Side-chain swaps in a minibinder against a LuxR-type regulator

The target was a LuxR C-terminal-related transcriptional regulator from Streptomyces.

Target sequence: MTTPAALTPRQRQVLVLAANGHGDTSIGHAIGISRATVRRHLQGAFGVLGVRDRTQAVAVALRLGEVALGDVRVPVTSPLGPQQTREGPSVAA

Starting minibinder: SADELAEELIIVIEVFIANLGEDPEEQFRKHEKFGKELIAEGLSPETEARLEDALRRGREALEAAQ

Predicted complex (target, then binder):
């Protein structure tokens, strides 16, 4: 039995911004919602992914494909830098 | 698998180093805790070395920012 880790579009959007270091207030400003709503989306995402904090949430979401590597701002000095972001599966997903 | 999650955690730490974000000390503590848990579960030697290097660099970035 595979548990589908289907984040809502809002949960995914919020999680991506959190993964890039934004706090709840900054996320809310970026997407036009309150910080309380941001926190609610994060808590929902944690429930969907079965995790307790954003570190685990981002790691699990990346592994499950709910967040693409291209959605995360990897620094130029990373081994996974711009040149080595995973190109899609040979053609398309 | 623990190796796959460790690969993703390395990415998380790299982003942390670049941005530090809000509450960097608390954020790094969570990264370090999860990293140690994955190492304890057993990682391939290459993945473990890469994760430990990423954690070390993250700690250095945190210290430089204070």
């Amino acid at each position: 039995m595979t548990t589908p880790a289907a984040l809502t579009p809002r949960q995914r959007q919020v999680l991506v911004l959190a993964a890039n270091g934004h706090g709840d207030t900054s996320i809310g400003h970026a997407i036009g919602i309150s910080r309380a709503t941001v926190r609610r989306h994060l808590q929902g995402a944690f429930g969907v992914l079965g995790v307790r904090d954003r570190t685990q949430a981002v790691a699990v979401a990346l592994r499950l494909g709910e967040v693409a590597l291209g959605d995360v701002r990897v620094p130029v000095t990373s081994p996974l830098g711009p040149q080595q972001t995973r190109e899609g599966p040979s053609v398309a997903a | 698998s623990a190796d796959e999650l460790a690969e993703e955690l390395i990415i998380v730490i790299e982003v942390f180093i670049a941005n530090l974000g809000e509450d960097p000390e608390e954020q790094f503590r969570k990264h370090e805790k999860f990293g140690k848990e994955l190492i304890a579960e057993g990682l391939s030697p290459e993945t473990e070395a890469r994760l430990e290097d990423a954690l070390r660099r993250g700690r250095e970035a945190l210290e430089a920012a204070q």

Nothing was measured experimentally; all structures and effects on binding were computational predictions.

Round 1. E22D+K30G changed binder loop residue Glu22, hydrogen-bonded to target Gly21, Gly23 and Ser26, and Lys30 in helix 2, which lay against target Asp53. The calculation favored the pair, and both were kept. Asp22 made the same bonds, Gly30 only grazed target Thr55, and binder Gln27 gained a hydrogen bond to the target's Gly21 backbone. That added bond may have helped.

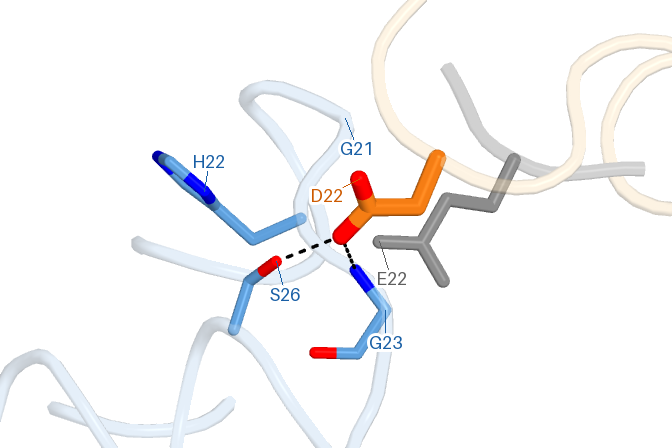
E22D, with the old side chain gray, the new one orange, and target Gly21, His22, Gly23 and Ser26 blue. Each close-up shows one of several predicted models, with close polar atoms joined by dashes; the discussion ignores those that don't recur across predictions.

Round 2. Before E7K+N19R+G30Q, all three binder residues made only faint contact: Glu7 in helix 1 with target Leu80, loop residue Asn19 with target Asn20 and Arg73, and Gly30 with target Thr55. Predicted binding was stronger, and this became the best design so far. In a shifted pose, Arg19 hydrogen-bonded to the backbone of target Asn20 and rested on Gly21, while Gln30 met target Asp53. The longer polar side chains probably reached surface that their predecessors could not.

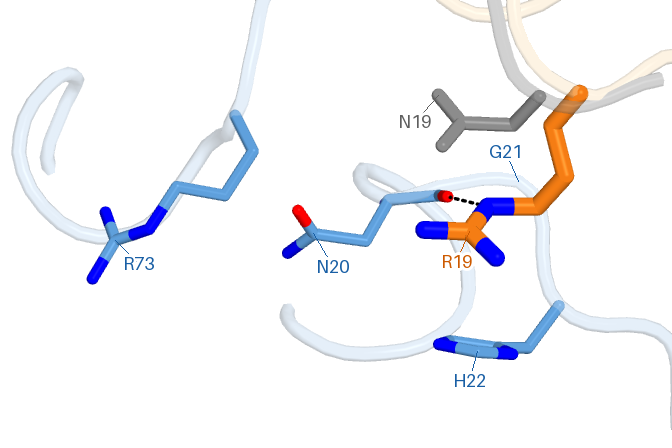
N19R beside target Asn20, Gly21, His22 and Arg73.

Round 3. L9Y+F34L+R57Y altered one residue in each binder helix. Phe34 had rested on target Thr55 and Gln56, while Leu9 skimmed target Thr55 and Ala59, and Arg57 target Thr77 and Pro79. The swaps were predicted to be very damaging and were dropped. No reliable pose emerged, so any blame on losing the Phe34 ring or crowding position 9 remained a guess.

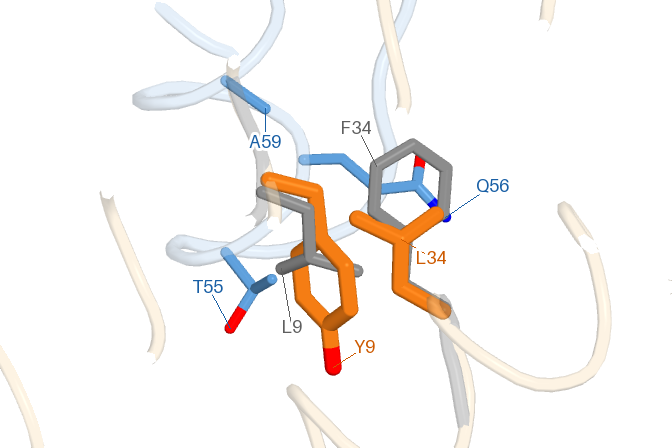
F34L and L9Y laid onto the earlier pose, with target Thr55, Gln56 and Ala59.

Round 4. E14W+V15L+H31Y enlarged three binder residues. In helix 1, Glu14 had brushed target Thr77 and Ser78, and Val15 had sat against target Asn20; in helix 2, His31 had hydrogen-bonded to target Thr55. The calculation strongly disfavored the set, which was discarded. The binder could not be placed with confidence, perhaps because the added bulk did not fit.

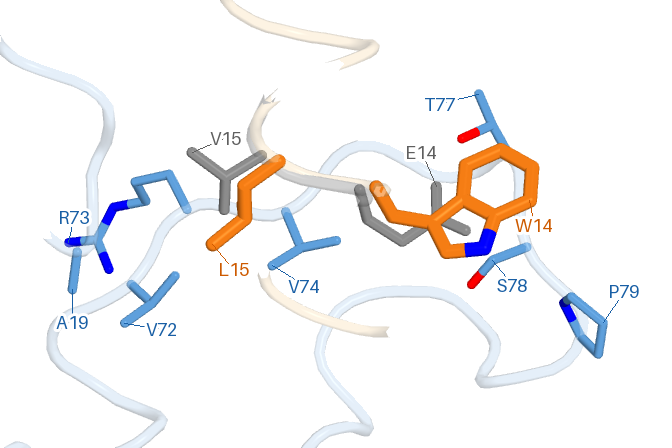
V15L and E14W laid onto the earlier pose, near target Ala19, Val72, Val74, Thr77 and Ser78.

Round 5. R19I+D22S+H31T replaced binder Arg19 and His31, hydrogen-bond partners of target Asn20 and Thr55 respectively, and Asp22, then loosely beside target Gly23 to Ser26. Predicted binding was far weaker, and nothing was kept. The pose was uncertain. Isoleucine has no side-chain hydrogen-bond donor and threonine is shorter than histidine, so two polar anchors may have gone together.

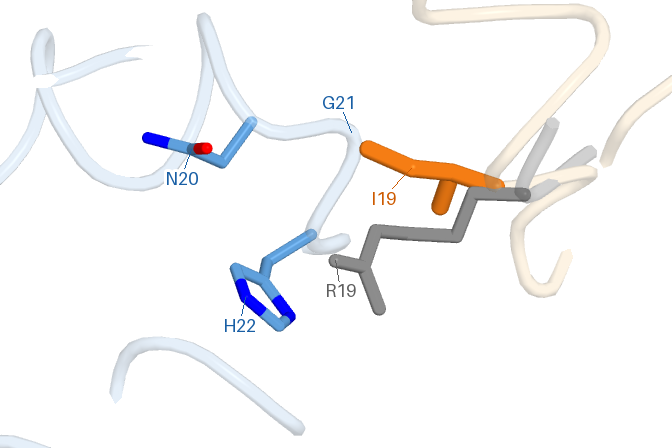
R19I laid onto the earlier pose, with target Asn20, Gly21 and His22.

Round 6. K7R+L9P+R50F involved peripheral binder residues: Lys7 had no lasting contact, Leu9 grazed target Thr55 and Ala59, and Arg50 in helix 3 grazed target Leu80. The combination was predicted to destabilize the complex greatly and was rejected. There was no dependable pose to inspect, but proline lacks a backbone NH and plausibly disrupted helix 1, which carried much of the interface.

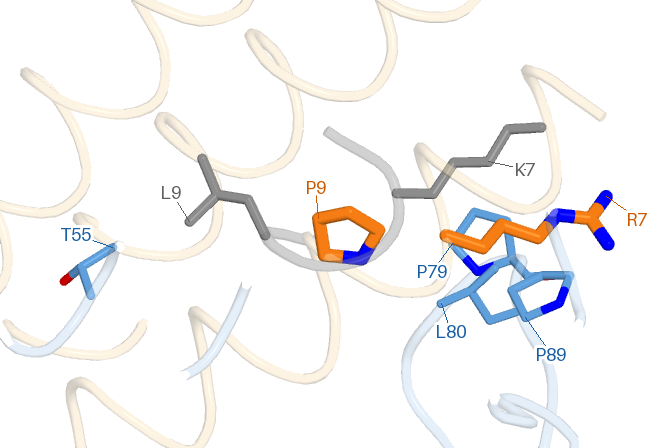
L9P and K7R laid onto the earlier pose, near target Thr55, Pro79 and Leu80.

Round 7. I11M+E14F+D22T changed binder Ile11, nestled against target Leu62 and Leu69, along with Glu14 and Asp22, in light contact around target Thr77 and Gly23 respectively. Predicted to be severely harmful, the swaps were set aside. No trustworthy pose resulted. Flexible methionine might have suited the leucine patch less than branched isoleucine, though its effect was not isolated.

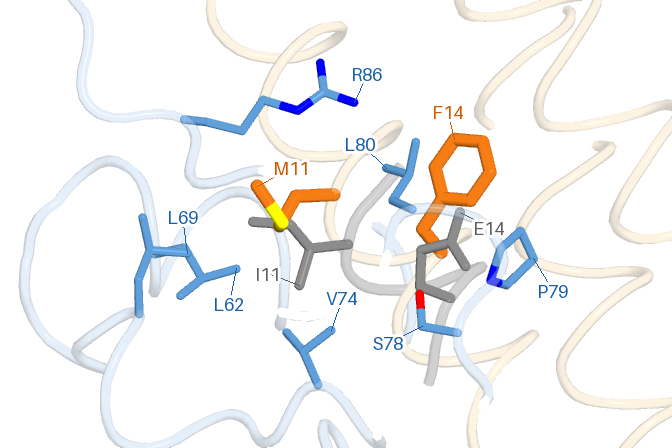
E14F and I11M with target Leu62, Leu69, Val74 and Pro79.

Round 8. In E8A+E41A+A65S, only binder Glu8 in helix 1 had steady partners, target Ala59, Leu62 and Arg63; Glu41 in helix 2 and Ala65 in helix 3 had none. The swaps were predicted to be advantageous, and all were carried forward. Ala8 still met target Ala59 and Leu62, and binder Ile10 gained contact with target Pro79. A small nonpolar side chain may have suited this spot better than a carboxylate, which is costly to shield from water.

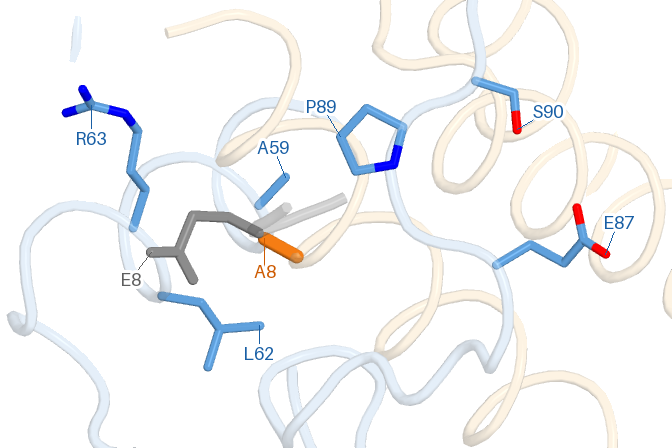
E8A facing target Ala59, Leu62 and Arg63.

Round 9. A18Q+Q27R changed binder Ala18, at the end of helix 1 and just reaching target Val74 and Pro75, and Gln27 in helix 2, by then only brushing target Gly23 and Thr55. Predicted binding was weaker, so the best design so far stood. Gln18 settled against target Val74. Arg27 hydrogen-bonded to the target's Gly21 backbone but lay close to target Arg54, and charge repulsion likely outweighed the gains.

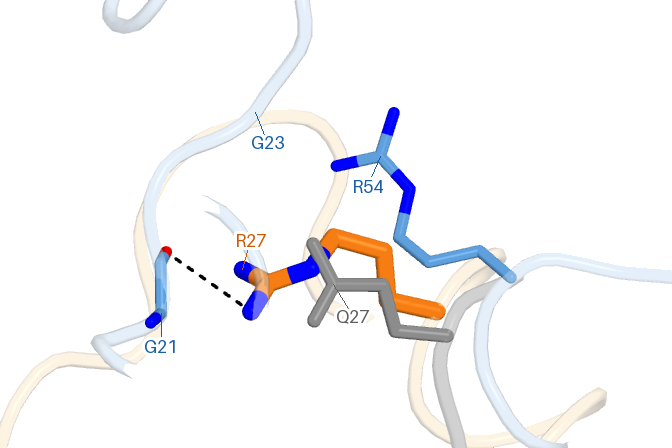
Q27R with target Gly21, Gly23 and Arg54.

Round 10. R19L+Q30G replaced binder Arg19, bonded to the target's Asn20 backbone, and Gln30, which leaned on target Asp53. The pair was disfavored by the calculation and not kept. Leu19 touched target Asn20 and Val74 without the hydrogen bond, and Gly30 hardly reached the target. Nonpolar contact apparently did not make up for the two polar side chains.

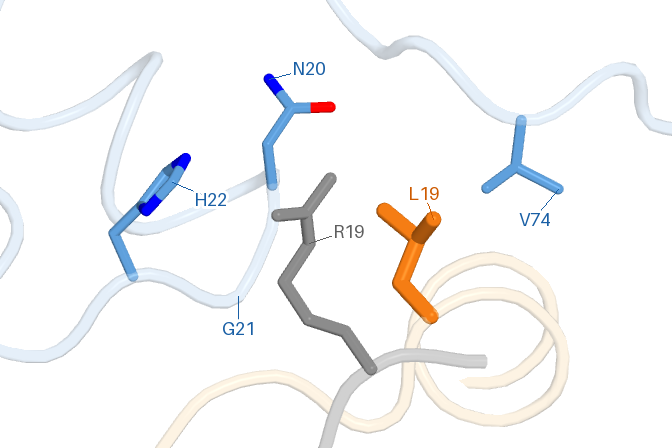
R19L beside target Asn20, Gly21, His22 and Val74.

Round 11. L5D+K7E+D22E+Q30G changed binder Leu5 in helix 1, which lay on target Val60 and Arg63, plus Lys7, Asp22 and Gln30, then touching target Leu80, Gly23 and Asp53 respectively. The set was predicted to destabilize the complex and was dropped. Asp5 formed a salt bridge with target Arg63 and Glu22 regained its original hydrogen bonds, but the contacts with target Val60, Leu80 and Asp53 disappeared. The lost packing probably cost more than the new bonds returned.

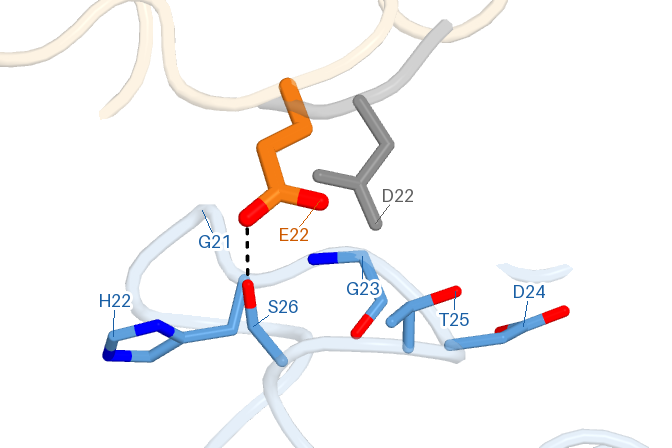
D22E along target Gly21 to Ser26.

Round 12. A18Q+F28Y+E48K+R59K changed binder Ala18, still grazing target Val74 and Pro75, and three residues in helices 2 and 3 without steady target contact. The swaps were predicted to stabilize the complex, giving a new best design so far. Gln18 rested on target Val74, while the other three stayed off the interface. Binder Arg19 gained a hydrogen bond to target His22, and binder Val12 reached target Ala59. Gln18 was a plausible contributor, which pointed to Arg27 as the liability in round 9, although A18Q was never tested alone.

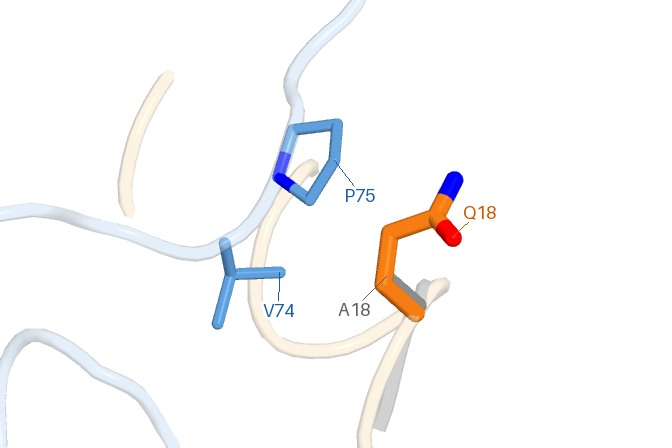
A18Q beside target Val74 and Pro75.

Round 13. Q18K+R19P+Q30G replaced binder Gln18, on target Val74; Arg19, bonded to target Asn20 and His22; and Gln30, which touched target Asp53 and now hydrogen-bonded to Thr55. Predicted binding fell sharply, and the swaps were abandoned. No convincing pose was found. Proline and glycine could not supply those side-chain bonds, a likely part of the cause.

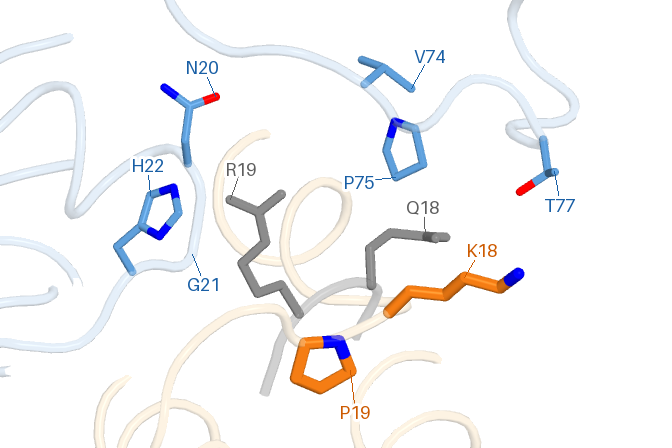
R19P and Q18K with target Asn20, Gly21, His22 and Val74.

Round 14. K7E+R19N+D22E+Q30G changed binder Lys7, now without a steady partner, and three hydrogen-bonding residues: Arg19 (to target Asn20 and His22), Asp22 (to target Thr25) and Gln30 (to target Thr55). These reversions were predicted to be highly damaging and were not retained. Asn19 and Gly30 made only glancing contacts, and Glu22 merely lay on target Gly23. Losing bonds at all three positions probably explained the drop.

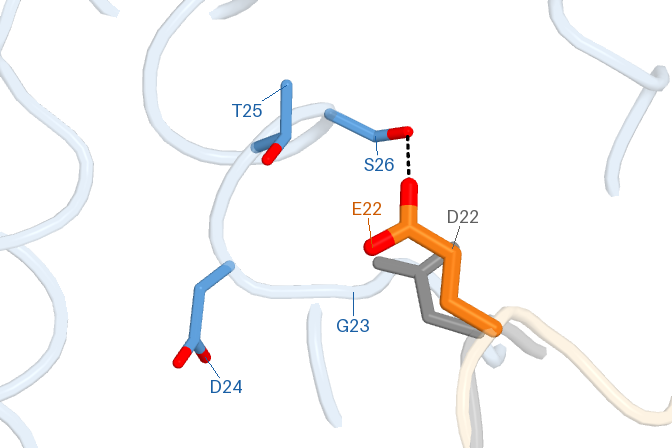
D22E with target Gly23 to Ser26, the old binder laid onto the new pose.

Round 15. E4D+Q30N+F34Y+R57Q altered binder Glu4 in helix 1, salt-bridged to target Arg63; Gln30 and Phe34, both engaging target Thr55; and Arg57, without steady contact. The calculation heavily disfavored the variant, and it was discarded. Asp4 kept the salt bridge and Tyr34 added contact with target Ala59, but Asn30 lost the hydrogen bonds, and helix 1 lost contacts with target Val74 and Val76. Asparagine, one methylene shorter than glutamine, may have lacked the reach.

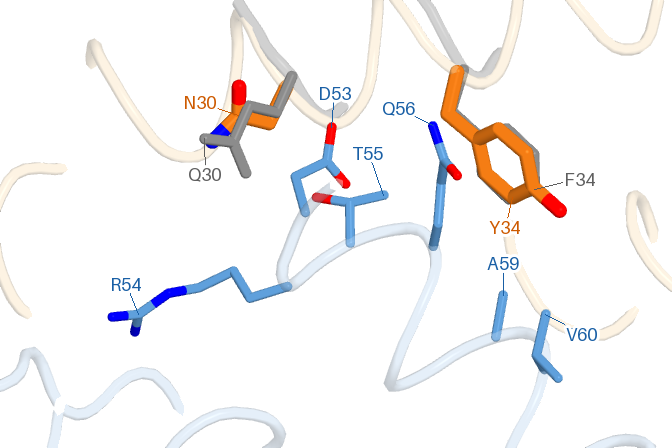
F34Y and Q30N with target Asp53, Thr55, Gln56 and Ala59.

Round 16. V15R+D22E+Q30G replaced binder Val15, against target Asn20 and Val74, together with Asp22 and Gln30, bonded to target Thr25 and Thr55. Predicted binding was much weaker, and none was kept. Arg15 hydrogen-bonded to the backbone of target Ala19 and Asn20, but the pose moved and binder Ile11, Val12 and Glu14 each lost a contact. Those losses also occurred in round 14, so the shared D22E+Q30G may have mattered more than arginine's bulk.

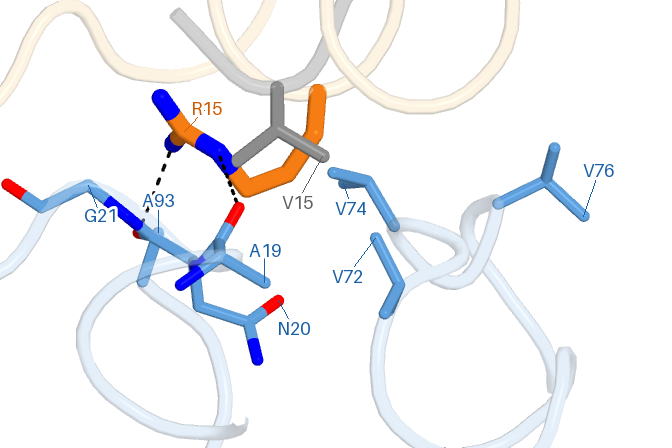
V15R among target Ala19, Asn20, Val72 and Val74.

Round 17. L5D+K7E+D22E+Q30G was tried again on the newer design, where binder Leu5 met target Val60 and Arg63, Lys7 was free, and Asp22 and Gln30 bonded to target Thr25 and Thr55. This time the set was predicted to be very harmful, and it was again dropped. Asp5 and Glu22 bonded as in round 11. The larger penalty may have reflected having more to lose at target Thr25 and Thr55.

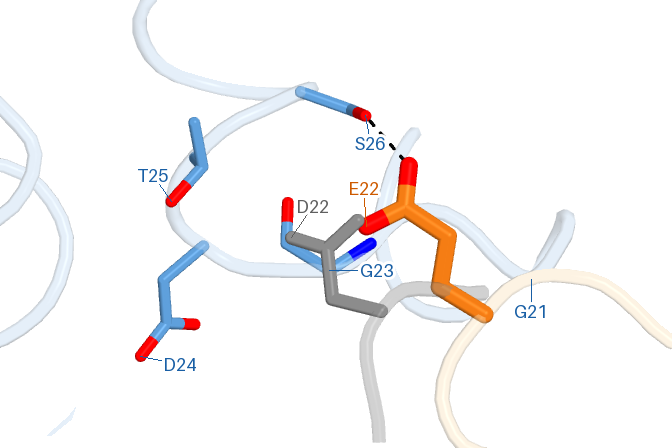
D22E near target Gly21, Gly23, Thr25 and Ser26.

Round 18. Q18E+R19L+H31F changed binder Gln18, beside target Val74; Arg19, bonded to target Asn20 and His22; and His31, bonded to target Thr55. The swaps were predicted to destabilize the complex severely and were rejected. The pose was unresolved, but leucine and phenylalanine side chains cannot form those hydrogen bonds, which suggested that polarity mattered here.

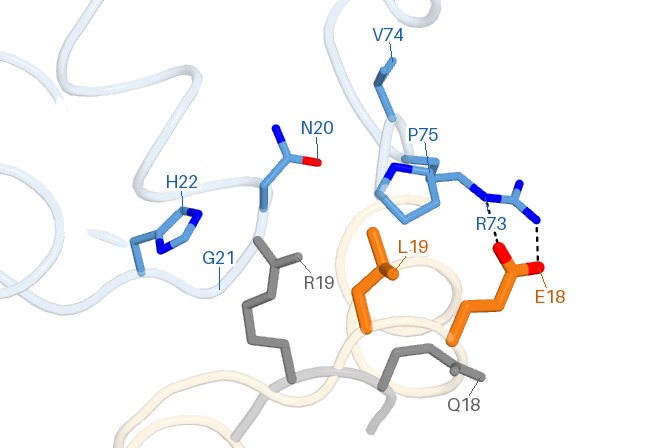
R19L and Q18E with target Asn20, His22, Val74 and Pro75.

Round 19. R19P+Q30G+F34Y replaced binder Arg19 and Gln30, with their bonds to target Asn20, His22 and Thr55, and Phe34, lying on target Thr55 and Gln56. Predicted binding was far weaker, leaving the best design so far unchanged. Tyr34 preserved the ring's contacts, whereas Pro19 and Gly30 scarcely met the target, making them the likelier causes.

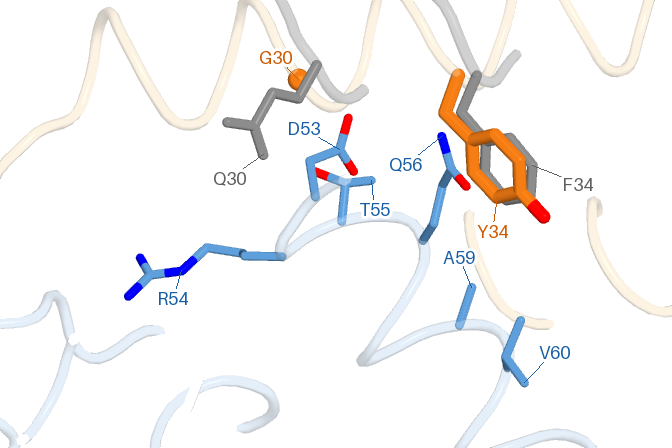
F34Y and Q30G near target Asp53, Thr55 and Gln56.

The overall best design came from round 12. It had a confidently modelled interface and much stronger predicted binding than the start, from which it differed by E7K+E8A+A18Q+N19R+E22D+F28Y+K30Q+E41A+E48K+R59K+A65S.

Final minibinder: SADELAKALIIVIEVFIQRLGDDPEEQYRQHEKFGKELIAAGLSPETKARLEDALRRGKEALEASQ

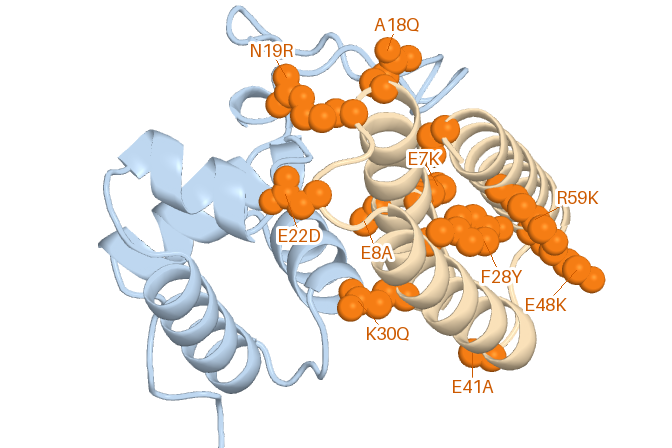
The final complex, with the target pale blue, the binder pale orange and side chains that differ from the start as orange spheres.

The predictions favored a largely nonpolar face on binder helix 1: Leu5 on target Val60, a small Ala8 on target Ala59, Ile11 on target Leu62, Leu69 and Pro79, Val12 on target Val58 and Ala59, and Val15 on target Asn20 and Val74. Polar residues bordered it, with Glu4 pairing with target Arg63, Glu14 bonding to target Thr77 and Gln18 resting on target Val74. In the binder's loop and helix 2, they favored hydrogen-bonding side chains of suitable length: a long Arg19 for target Asn20 and His22, a short Asp22 for target Thr25, and Gln30 and His31 for target Thr55, with the Phe34 ring alongside.

The calculation disfavored variants that shortened Gln30, replaced Arg19 or His31, made position 5 acidic, put proline within helix 1 or brought positive charge near target Arg54. Because swaps always came in groups, each of these preferences was an inference. New hydrogen bonds and salt bridges did not improve predicted binding in variants that gave up the Gln30 contacts and packing along helix 1.